A binder for the DUF2283 domain-containing protein from the TACK group faces a site of mixed chemistry. The target's strands present a broad surface of nonpolar side chains, along with backbone groups open to hydrogen bonding, while the adjoining helical stretch runs from hydrophobic residues into charged ones. The problem is to cover the first kind of surface while accommodating the second.

Target sequence: MKVELDLERDILHIKIGDAAAKGLIKMSEDLYFEVDEGGGIVGIQLRNAKRHIVEGVAHRIKKLVEESDAIDEDKER

Starting design, a helical minibinder of 87 residues: LSFAANLLWTIIIEAAKNGPDEVAKFLIENYPEIVKTLAKQLGEEPSEKEIKKEKEVLEEAVEKLIEAKGASEEEYEKIIDEAFKKL

Structure prediction before any mutation:
């Protein structure tokens, strides 16, 4: 198993096995699975990796703010 | 969560929701190796205690996500939010 974050290309690549990838299956906007000839998954690619870090953090902050806004609206005023 | 963990959690959660269960389970089994390797590349050093806790929380959350396949996005968010509260 090899794990490489290529910040220049902005891709997280996880290689699960030694088999060569024959194709990609798109799982979501930026998430791809590498498949071999038998359809077995041999790798994972997450594209736009920096954006997912930022958006993942932002989403959690947004959820905390939504909960805090209900409380803070009572407090700040 | 570290930046490395955020990346890995994104992949694992998506696999559990919509992808092959086997990929989510593989990533969880190898969570410490993957997150340490990513963290090193990002200049981070998460503690072994943090990594172990993250893995335990993810295992439980992924089981719930897999059981809830086909549920609403609101139910998925509740499962994920509960996981984050355990950290």
């Amino acid at each position: 198993m090899k794990v490489e974050l290529d910040l220049e290309r902005d891709i997280l690549h996880i290689k699960i096995g030694d088999a060569a990838a024959k194709g990609l299956i798109k799982m979501s906007e930026d998430l791809y699975f590498e498949v071999d000839e038998g359809g077995g998954i041999v790798g994972i690619q997450l594209r736009n990796a920096k954006r997912h870090i930022v958006e993942g953090v932002a989403h959690r902050i947004k959820k905390l703010v939504e909960e805090s806004d209900a409380i803070d609206e009572d407090k700040e005023r | 969560l570290s930046f490395a963990a955020n990346l890995l959690w994104t992949i694992i959660i998506e696999a559990a929701k919509n992808g092959p269960d086997e990929v989510a389970k593989f990533l969880i089994e190898n969570y410490p190796e993957i997150v340490k390797t990513l963290a090193k590349q990002l200049g981070e050093e998460p503690s072994e205690k943090e990594i172990k806790k993250e893995k335990e929380v993810l295992e439980e959350a992924v089981e719930k996500l897999i059981e809830a396949k086909g549920a609403s996005e609101e139910e998925y968010e509740k499962i994920i939010d509960e996981a984050f509260k355990k950290l």

All structures and binding effects described here are computed rather than measured.

In the starting model, helix 1 of the binder lays Phe3, Leu7 and Ile11 across the target's helical and strand residues. Helix 2 covers more of the strands, and its Gln41 hydrogen-bonds to the backbone of target Val3 and Leu5. From helix 4, Asp81 and Phe84 reach target Lys63 and Arg60, respectively. Each variant carries one change and is compared with its parent, the best design up to that point.

By prediction, N6E, in helix 1, is a gain for binding. Binder Asn6 only grazes target Gly56 and Val57, whereas glutamate rests against both and forms a salt bridge with target Arg60. The longer, acidic side chain probably suits this boundary because its methylenes can cover nonpolar surface while its carboxylate reaches a positive charge. N6E is carried forward.

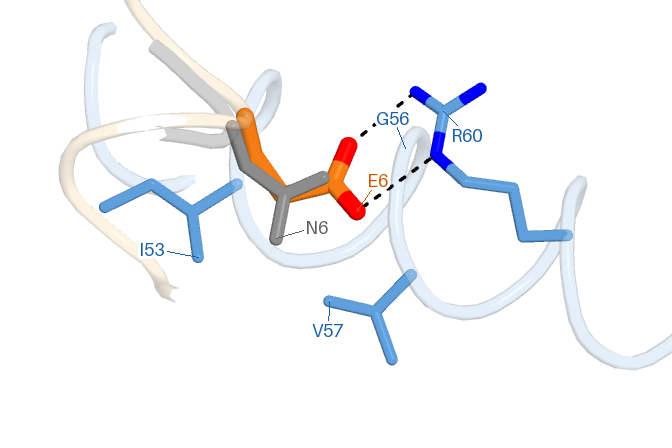
N6E is shown with the old side chain in gray, the new one in orange, and target Ile53, Gly56, Val57 and Arg60 in blue. Here and below, any dashes link polar atoms that lie close in one sampled model; the text goes by what most predictions agree on, which may be fewer bonds.

Swapping in L38A, in helix 2, is expected to leave an equally good binder. Leucine lies against target Val3 and Leu12, which alanine scarcely reaches. Among other shifts, binder Gln41 loses its hydrogen bond to target Val3 but settles against Leu5, and binder Ile34 picks up target Ile14. Neighboring residues may thus compensate for the missing bulk. The parent is retained.

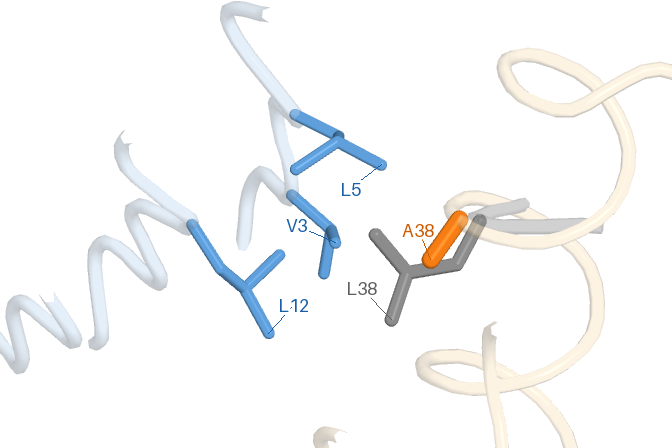
L38A is shown with target Val3, Leu5 and Leu12.

Versus the parent, the helix 1 variant L7F is predicted to bind far worse. Binder Leu7 sits among target Leu5, Leu12, Ala49 and Ile53, where strands meet helix. Phenylalanine keeps these partners and adds Leu46 and His52, but binder Glu6 and Ile11 lose contact with target Val57 and Ile44, respectively. The ring is probably too bulky for this recess and disturbs the packing around it. Leu7 stays.

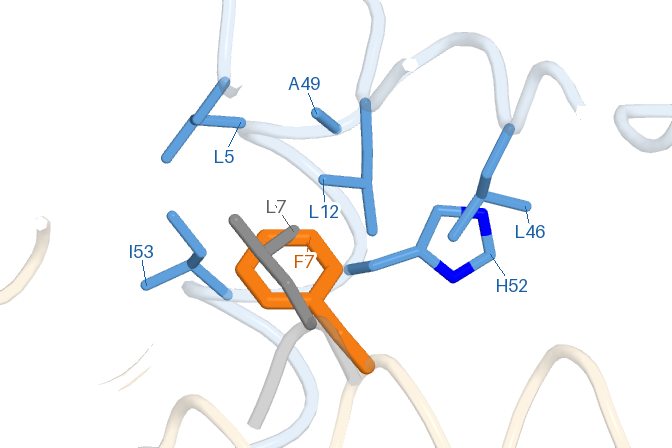
L7F is shown among target Leu5, Leu12, Leu46, Ala49, His52 and Ile53.

As modelled, N30F, in helix 2, is a loss for binding. Asparagine and phenylalanine both lie against target Met1, so the added hydrophobic surface finds no new partner. A distant salt bridge between binder Glu77 and target Lys63 disappears, but the contacts offer no clear explanation. The change is dropped.

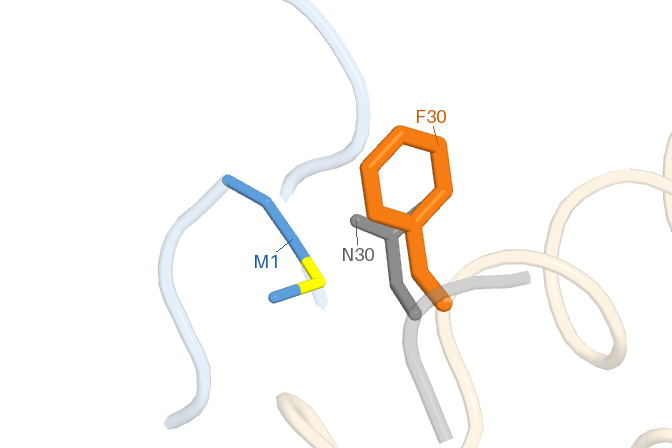
N30F is shown beside target Met1.

Introducing I11H into helix 1 is expected to give a far weaker binder. In the parent, Ile11 rests on target Leu31, Ile44 and Leu46, a wholly aliphatic patch on the strands. The variant cannot be placed reliably on the target, so its contacts are unknown. A plausible cause is the cost of burying a polar, flat imidazole among side chains that cannot hydrogen-bond to it. Ile11 is kept.

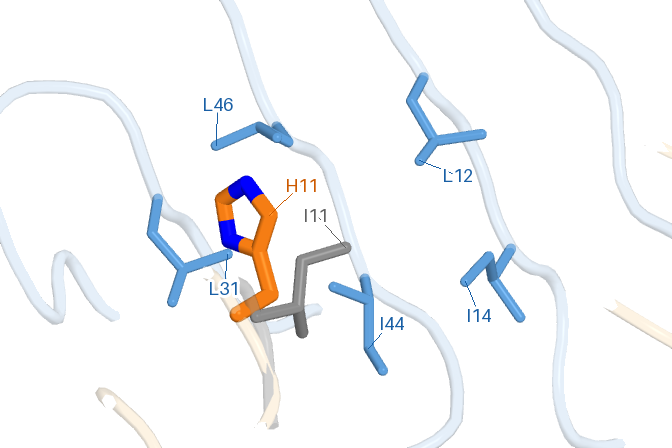
I11H, superimposed on the parent's pose, is shown with target Leu12, Ile14, Leu31, Ile44 and Leu46.

Relative to the parent, the helix 4 variant F84I is computed to bind about equally well. Isoleucine leans on target Arg60 just as phenylalanine does, which suggests that an aromatic ring offers no special advantage beside this arginine. The parent is unchanged.

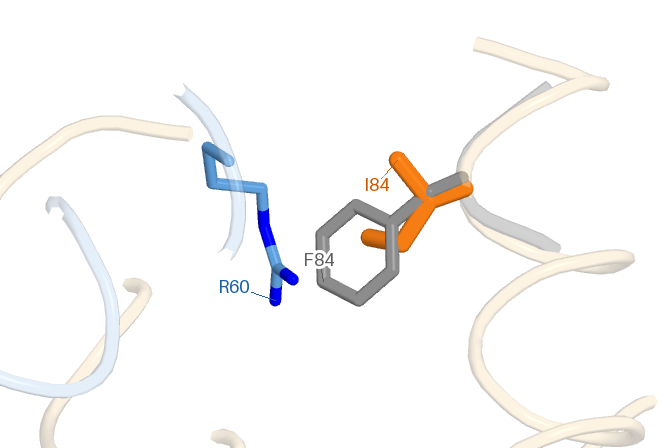
F84I is shown beside target Arg60.

In the prediction, L8V, in helix 1, is neutral for binding. Leucine only brushes target Ile14, and valine has no persistent partner. Elsewhere, gains such as binder Thr10 against target Leu46 accompany losses at target Ile41 and Ile44. Binder Leu8 seems to contribute little directly, so shortening it costs little. The change is not adopted.

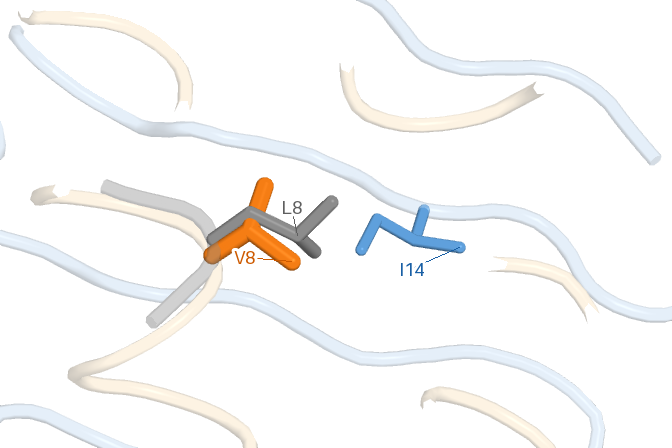
L8V is shown with target Ile14.

Swapping in F3W, near the start of helix 1, leaves predicted binding about where it was. The parent's Phe3 covers target Ile53 and Val57, while tryptophan keeps only Ile53. The larger ring is apparently tolerated on this hydrophobic helical face without making better use of it. Phe3 remains.

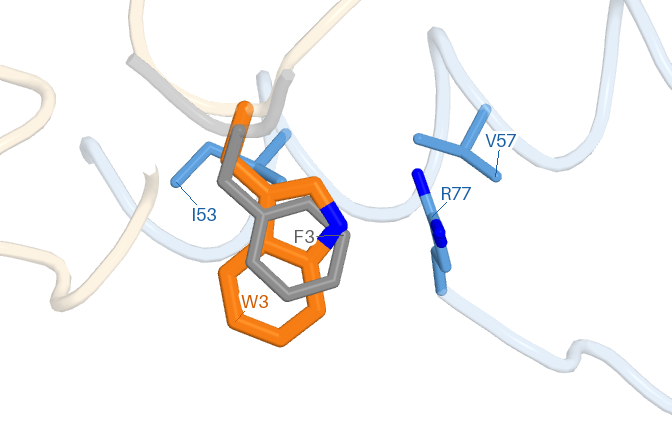
F3W is shown with target Ile53, Val57 and Arg77.

Against the parent, the helix 4 variant E77Y is predicted to bind about as well. Binder Glu77 forms a salt bridge with target Lys63, whereas tyrosine makes no lasting contact; elsewhere, binder Thr10 gains target Leu46. The ion pair appears dispensable, perhaps because binder Asp81 can pair with the same lysine. The parent stands.

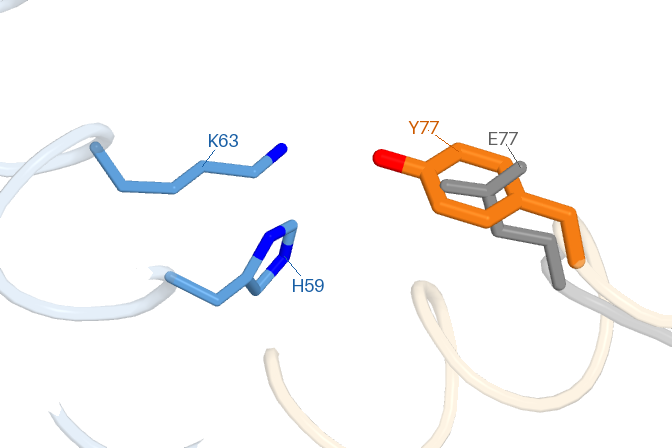
E77Y is shown with target His59 and Lys63.

By computation, L7Q is a large loss for binding. The parent's leucine fills the space between target Leu5, Leu12, Ala49 and Ile53, and with glutamine no dependable bound arrangement emerges. Glutamine is close to leucine in size, so polarity is the likely difficulty: its amide would have to shed water to enter a nonpolar recess. Together with L7F, this suggests that the site selects for both shape and hydrophobicity. The change is discarded.

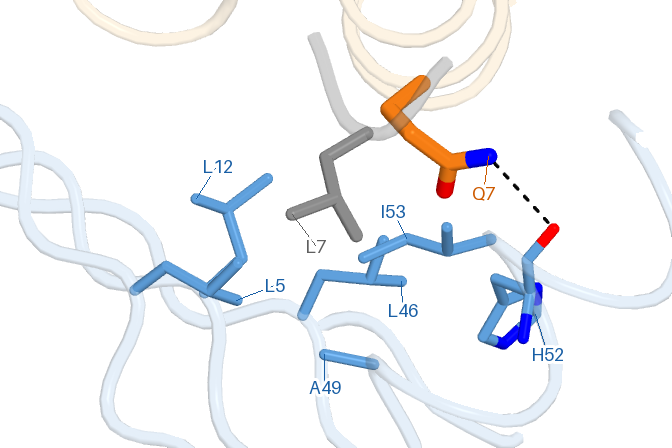
L7Q is shown among target Leu5, Leu12, Leu46, Ala49, His52 and Ile53.

Introducing F84L is expected to yield a binder of about the same strength. Leucine makes only glancing contact with target Arg60, on which phenylalanine rests. Binder Glu77 loses its salt bridge, while binder Asp81 gains a hydrogen bond to target His59 and binder Thr10 meets target Leu46. Close packing at position 84 therefore seems to matter little. Phe84 is retained.

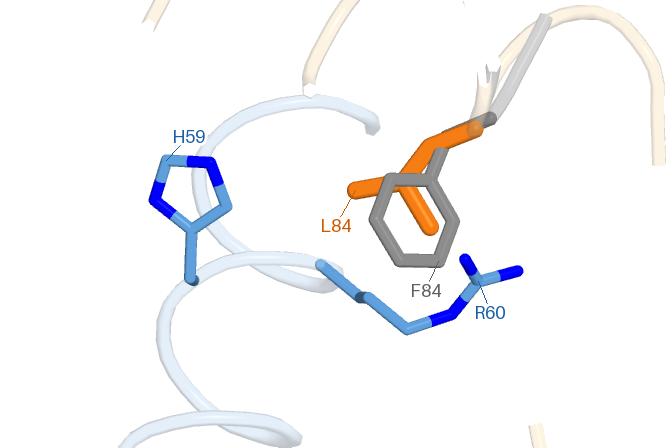
F84L is shown with target His59 and Arg60.

Versus the parent, F84E is modelled as binding about equally well. Glutamate replaces the ring's packing with a salt bridge to target Arg60 and a hydrogen bond to His59. Meanwhile, binder Glu6 loses target Val57 and binder Glu77 no longer pairs with target Lys63. The new polar bonds may merely offset these losses, particularly as Arg60 already has an acidic partner in the parent. The change is not carried forward.

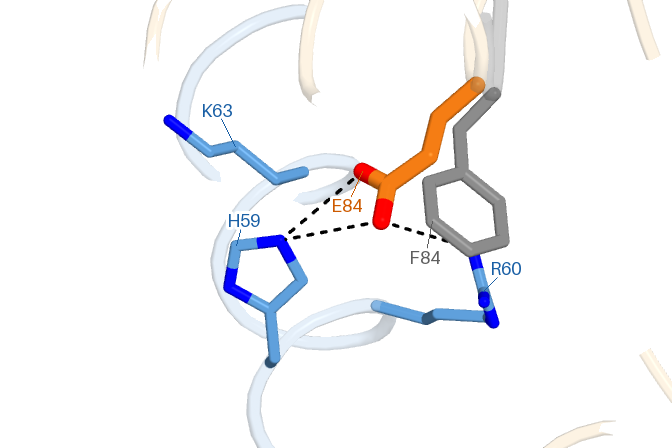
F84E is shown with target His59, Arg60 and Lys63.

As predicted by the computation, L1M, at the binder's N-terminus, is a gain for binding. Both leucine and methionine lie against target Arg60, so the contacts do not explain the difference. A flexible, unbranched chain might follow the arginine more closely, but this is conjecture. L1M joins N6E in the parent.

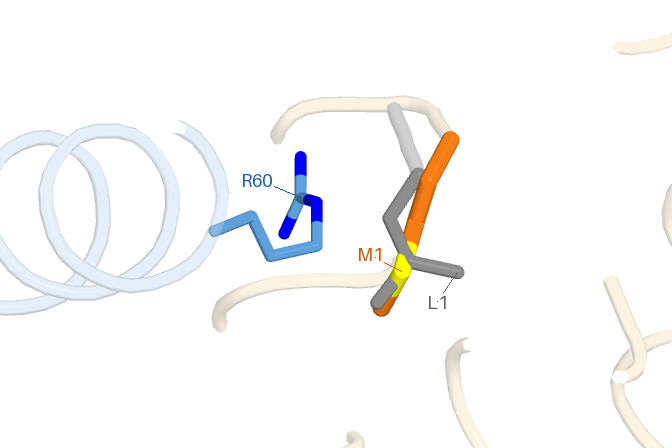
L1M is shown beside target Arg60.

Swapping in A15V, late in helix 1, is expected to give a stronger binder. Alanine hardly reaches target Phe33, whereas valine sits against the ring, and neighboring binder Glu14 gains contact with target Ser28 and Leu31. The two added methyl groups probably close a small gap over the nonpolar strand surface. A15V is carried forward with L1M and N6E.

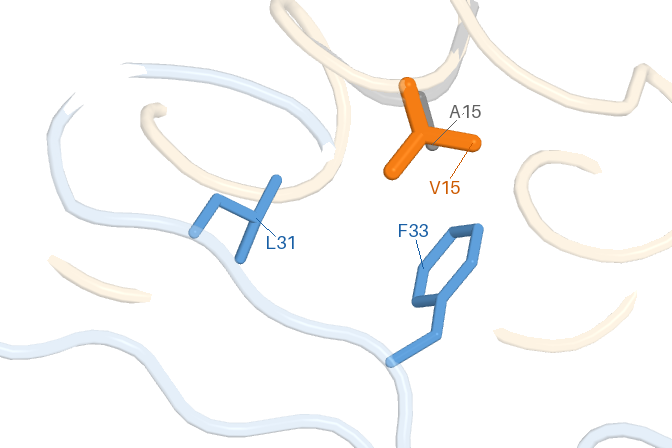
A15V is shown with target Leu31 and Phe33.

Compared with this parent, L8F is predicted to bind worse. Phenylalanine turns leucine's marginal contact with target Ile14 into a full one, and binder Leu7 gains target Leu46, so the contacts alone do not account for the loss. Since valine is tolerated at position 8, the ring may be more than the surrounding structure can hold without strain. Leu8 stays.

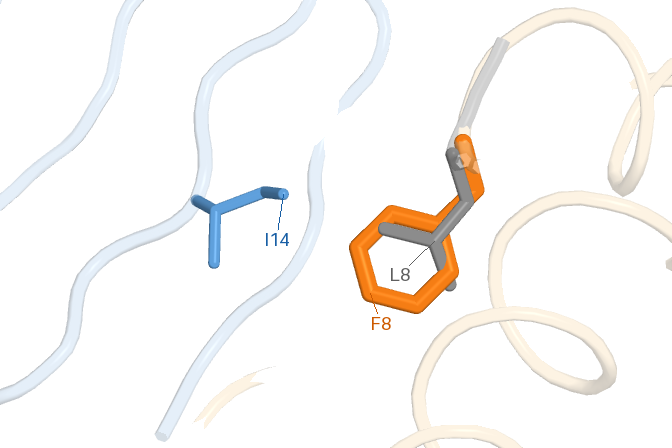
L8F is shown with target Ile14.

In the model, D81P, in helix 4, is a loss for binding. Aspartate lies against target Lys63 and forms a salt bridge with it, while proline holds no stable contact. Proline also lacks the backbone amide hydrogen that a helix uses, so the penalty could reflect the missing ion pair, a distorted helix or both. Asp81 is kept.

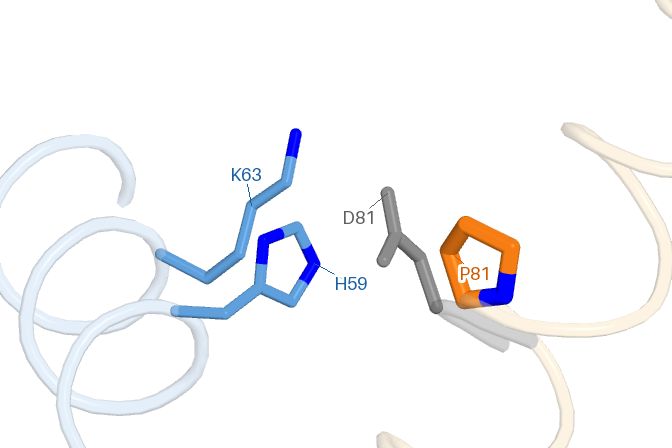
D81P is shown with target His59 and Lys63.

Introducing F26V into helix 2 is expected to leave a comparable binder. Phenylalanine covers target Met1 and Ile16, both in loops, and valine only skims them. Binder Glu33 also loses target Met1, while binder Leu27 gains target Ile14. As with L38A, helix 2 appears able to absorb the loss of a bulky side chain. The parent is retained.

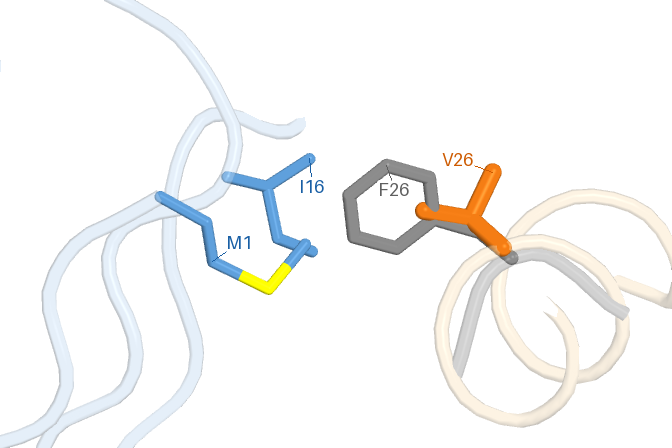
F26V is shown with target Met1 and Ile16.

Versus the parent, L7W is computed to bind far worse. Tryptophan keeps leucine's contacts with target Leu12, Ala49 and Ile53, adds Leu5, and hydrogen-bonds to the backbone of Ala49. However, binder Met1 loses target Arg60, binder Phe3 loses target Val57, and binder Glu6 shifts from target Gly56 to Ile53. The indole probably wedges the start of helix 1 out of position, a cost that its local contacts cannot repay. Leu7 is retained.

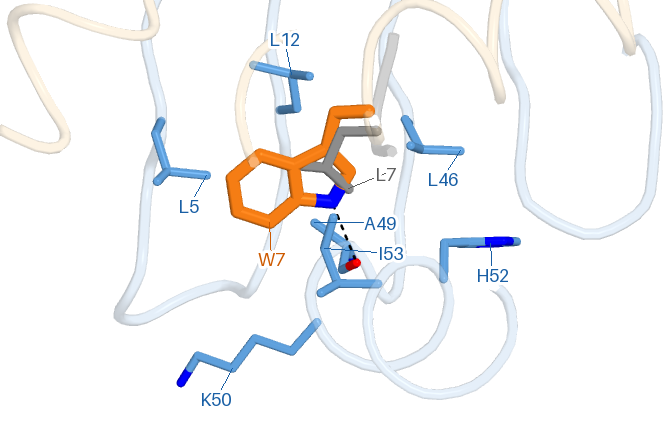
L7W is shown among target Leu5, Leu12, Leu46, Ala49, Lys50, His52 and Ile53.

The best design overall combines L1M, N6E and A15V. It is predicted to bind far better than the starting design, and its interface is modelled with confidence.

Final sequence: MSFAAELLWTIIIEVAKNGPDEVAKFLIENYPEIVKTLAKQLGEEPSEKEIKKEKEVLEEAVEKLIEAKGASEEEYEKIIDEAFKKL

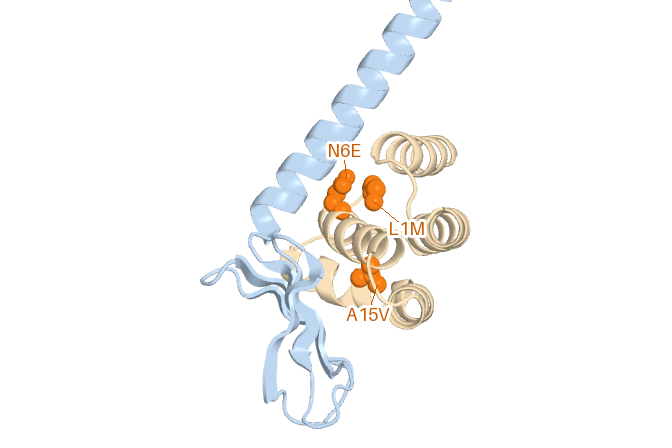
The final complex is shown with the target in pale blue, the binder in pale orange, and the side chains that differ from the start as orange spheres.

The predictions favor a binder whose first helix sets closely fitting aliphatic side chains onto the target's nonpolar surface. Leucine is preferred at position 7, between target Leu12, Ala49 and Ile53, and isoleucine at position 11, over target Leu31 and Leu46. Around these anchors, predicted binding benefits from valine at position 15 against target Phe33, and from glutamate at position 6 and methionine at position 1, both at target Arg60. Aspartate at position 81, paired with target Lys63, is preferred to proline. Binder Gln41 supplies hydrogen bonds to the target's backbone, although no variant changes that residue. Binder positions 3, 26, 38, 77 and 84 accept the replacements tried, without benefit.

The predictions disfavor polar side chains at binder positions 7 and 11, aromatic rings at positions 7, 8 and 30, and proline at position 81. Added contacts are not enough in themselves, since the rings at positions 7 and 8 make more of them yet weaken predicted binding. What the models favor on this target is a snug aliphatic center, extended by modest additions of packing and complementary charge at its edges.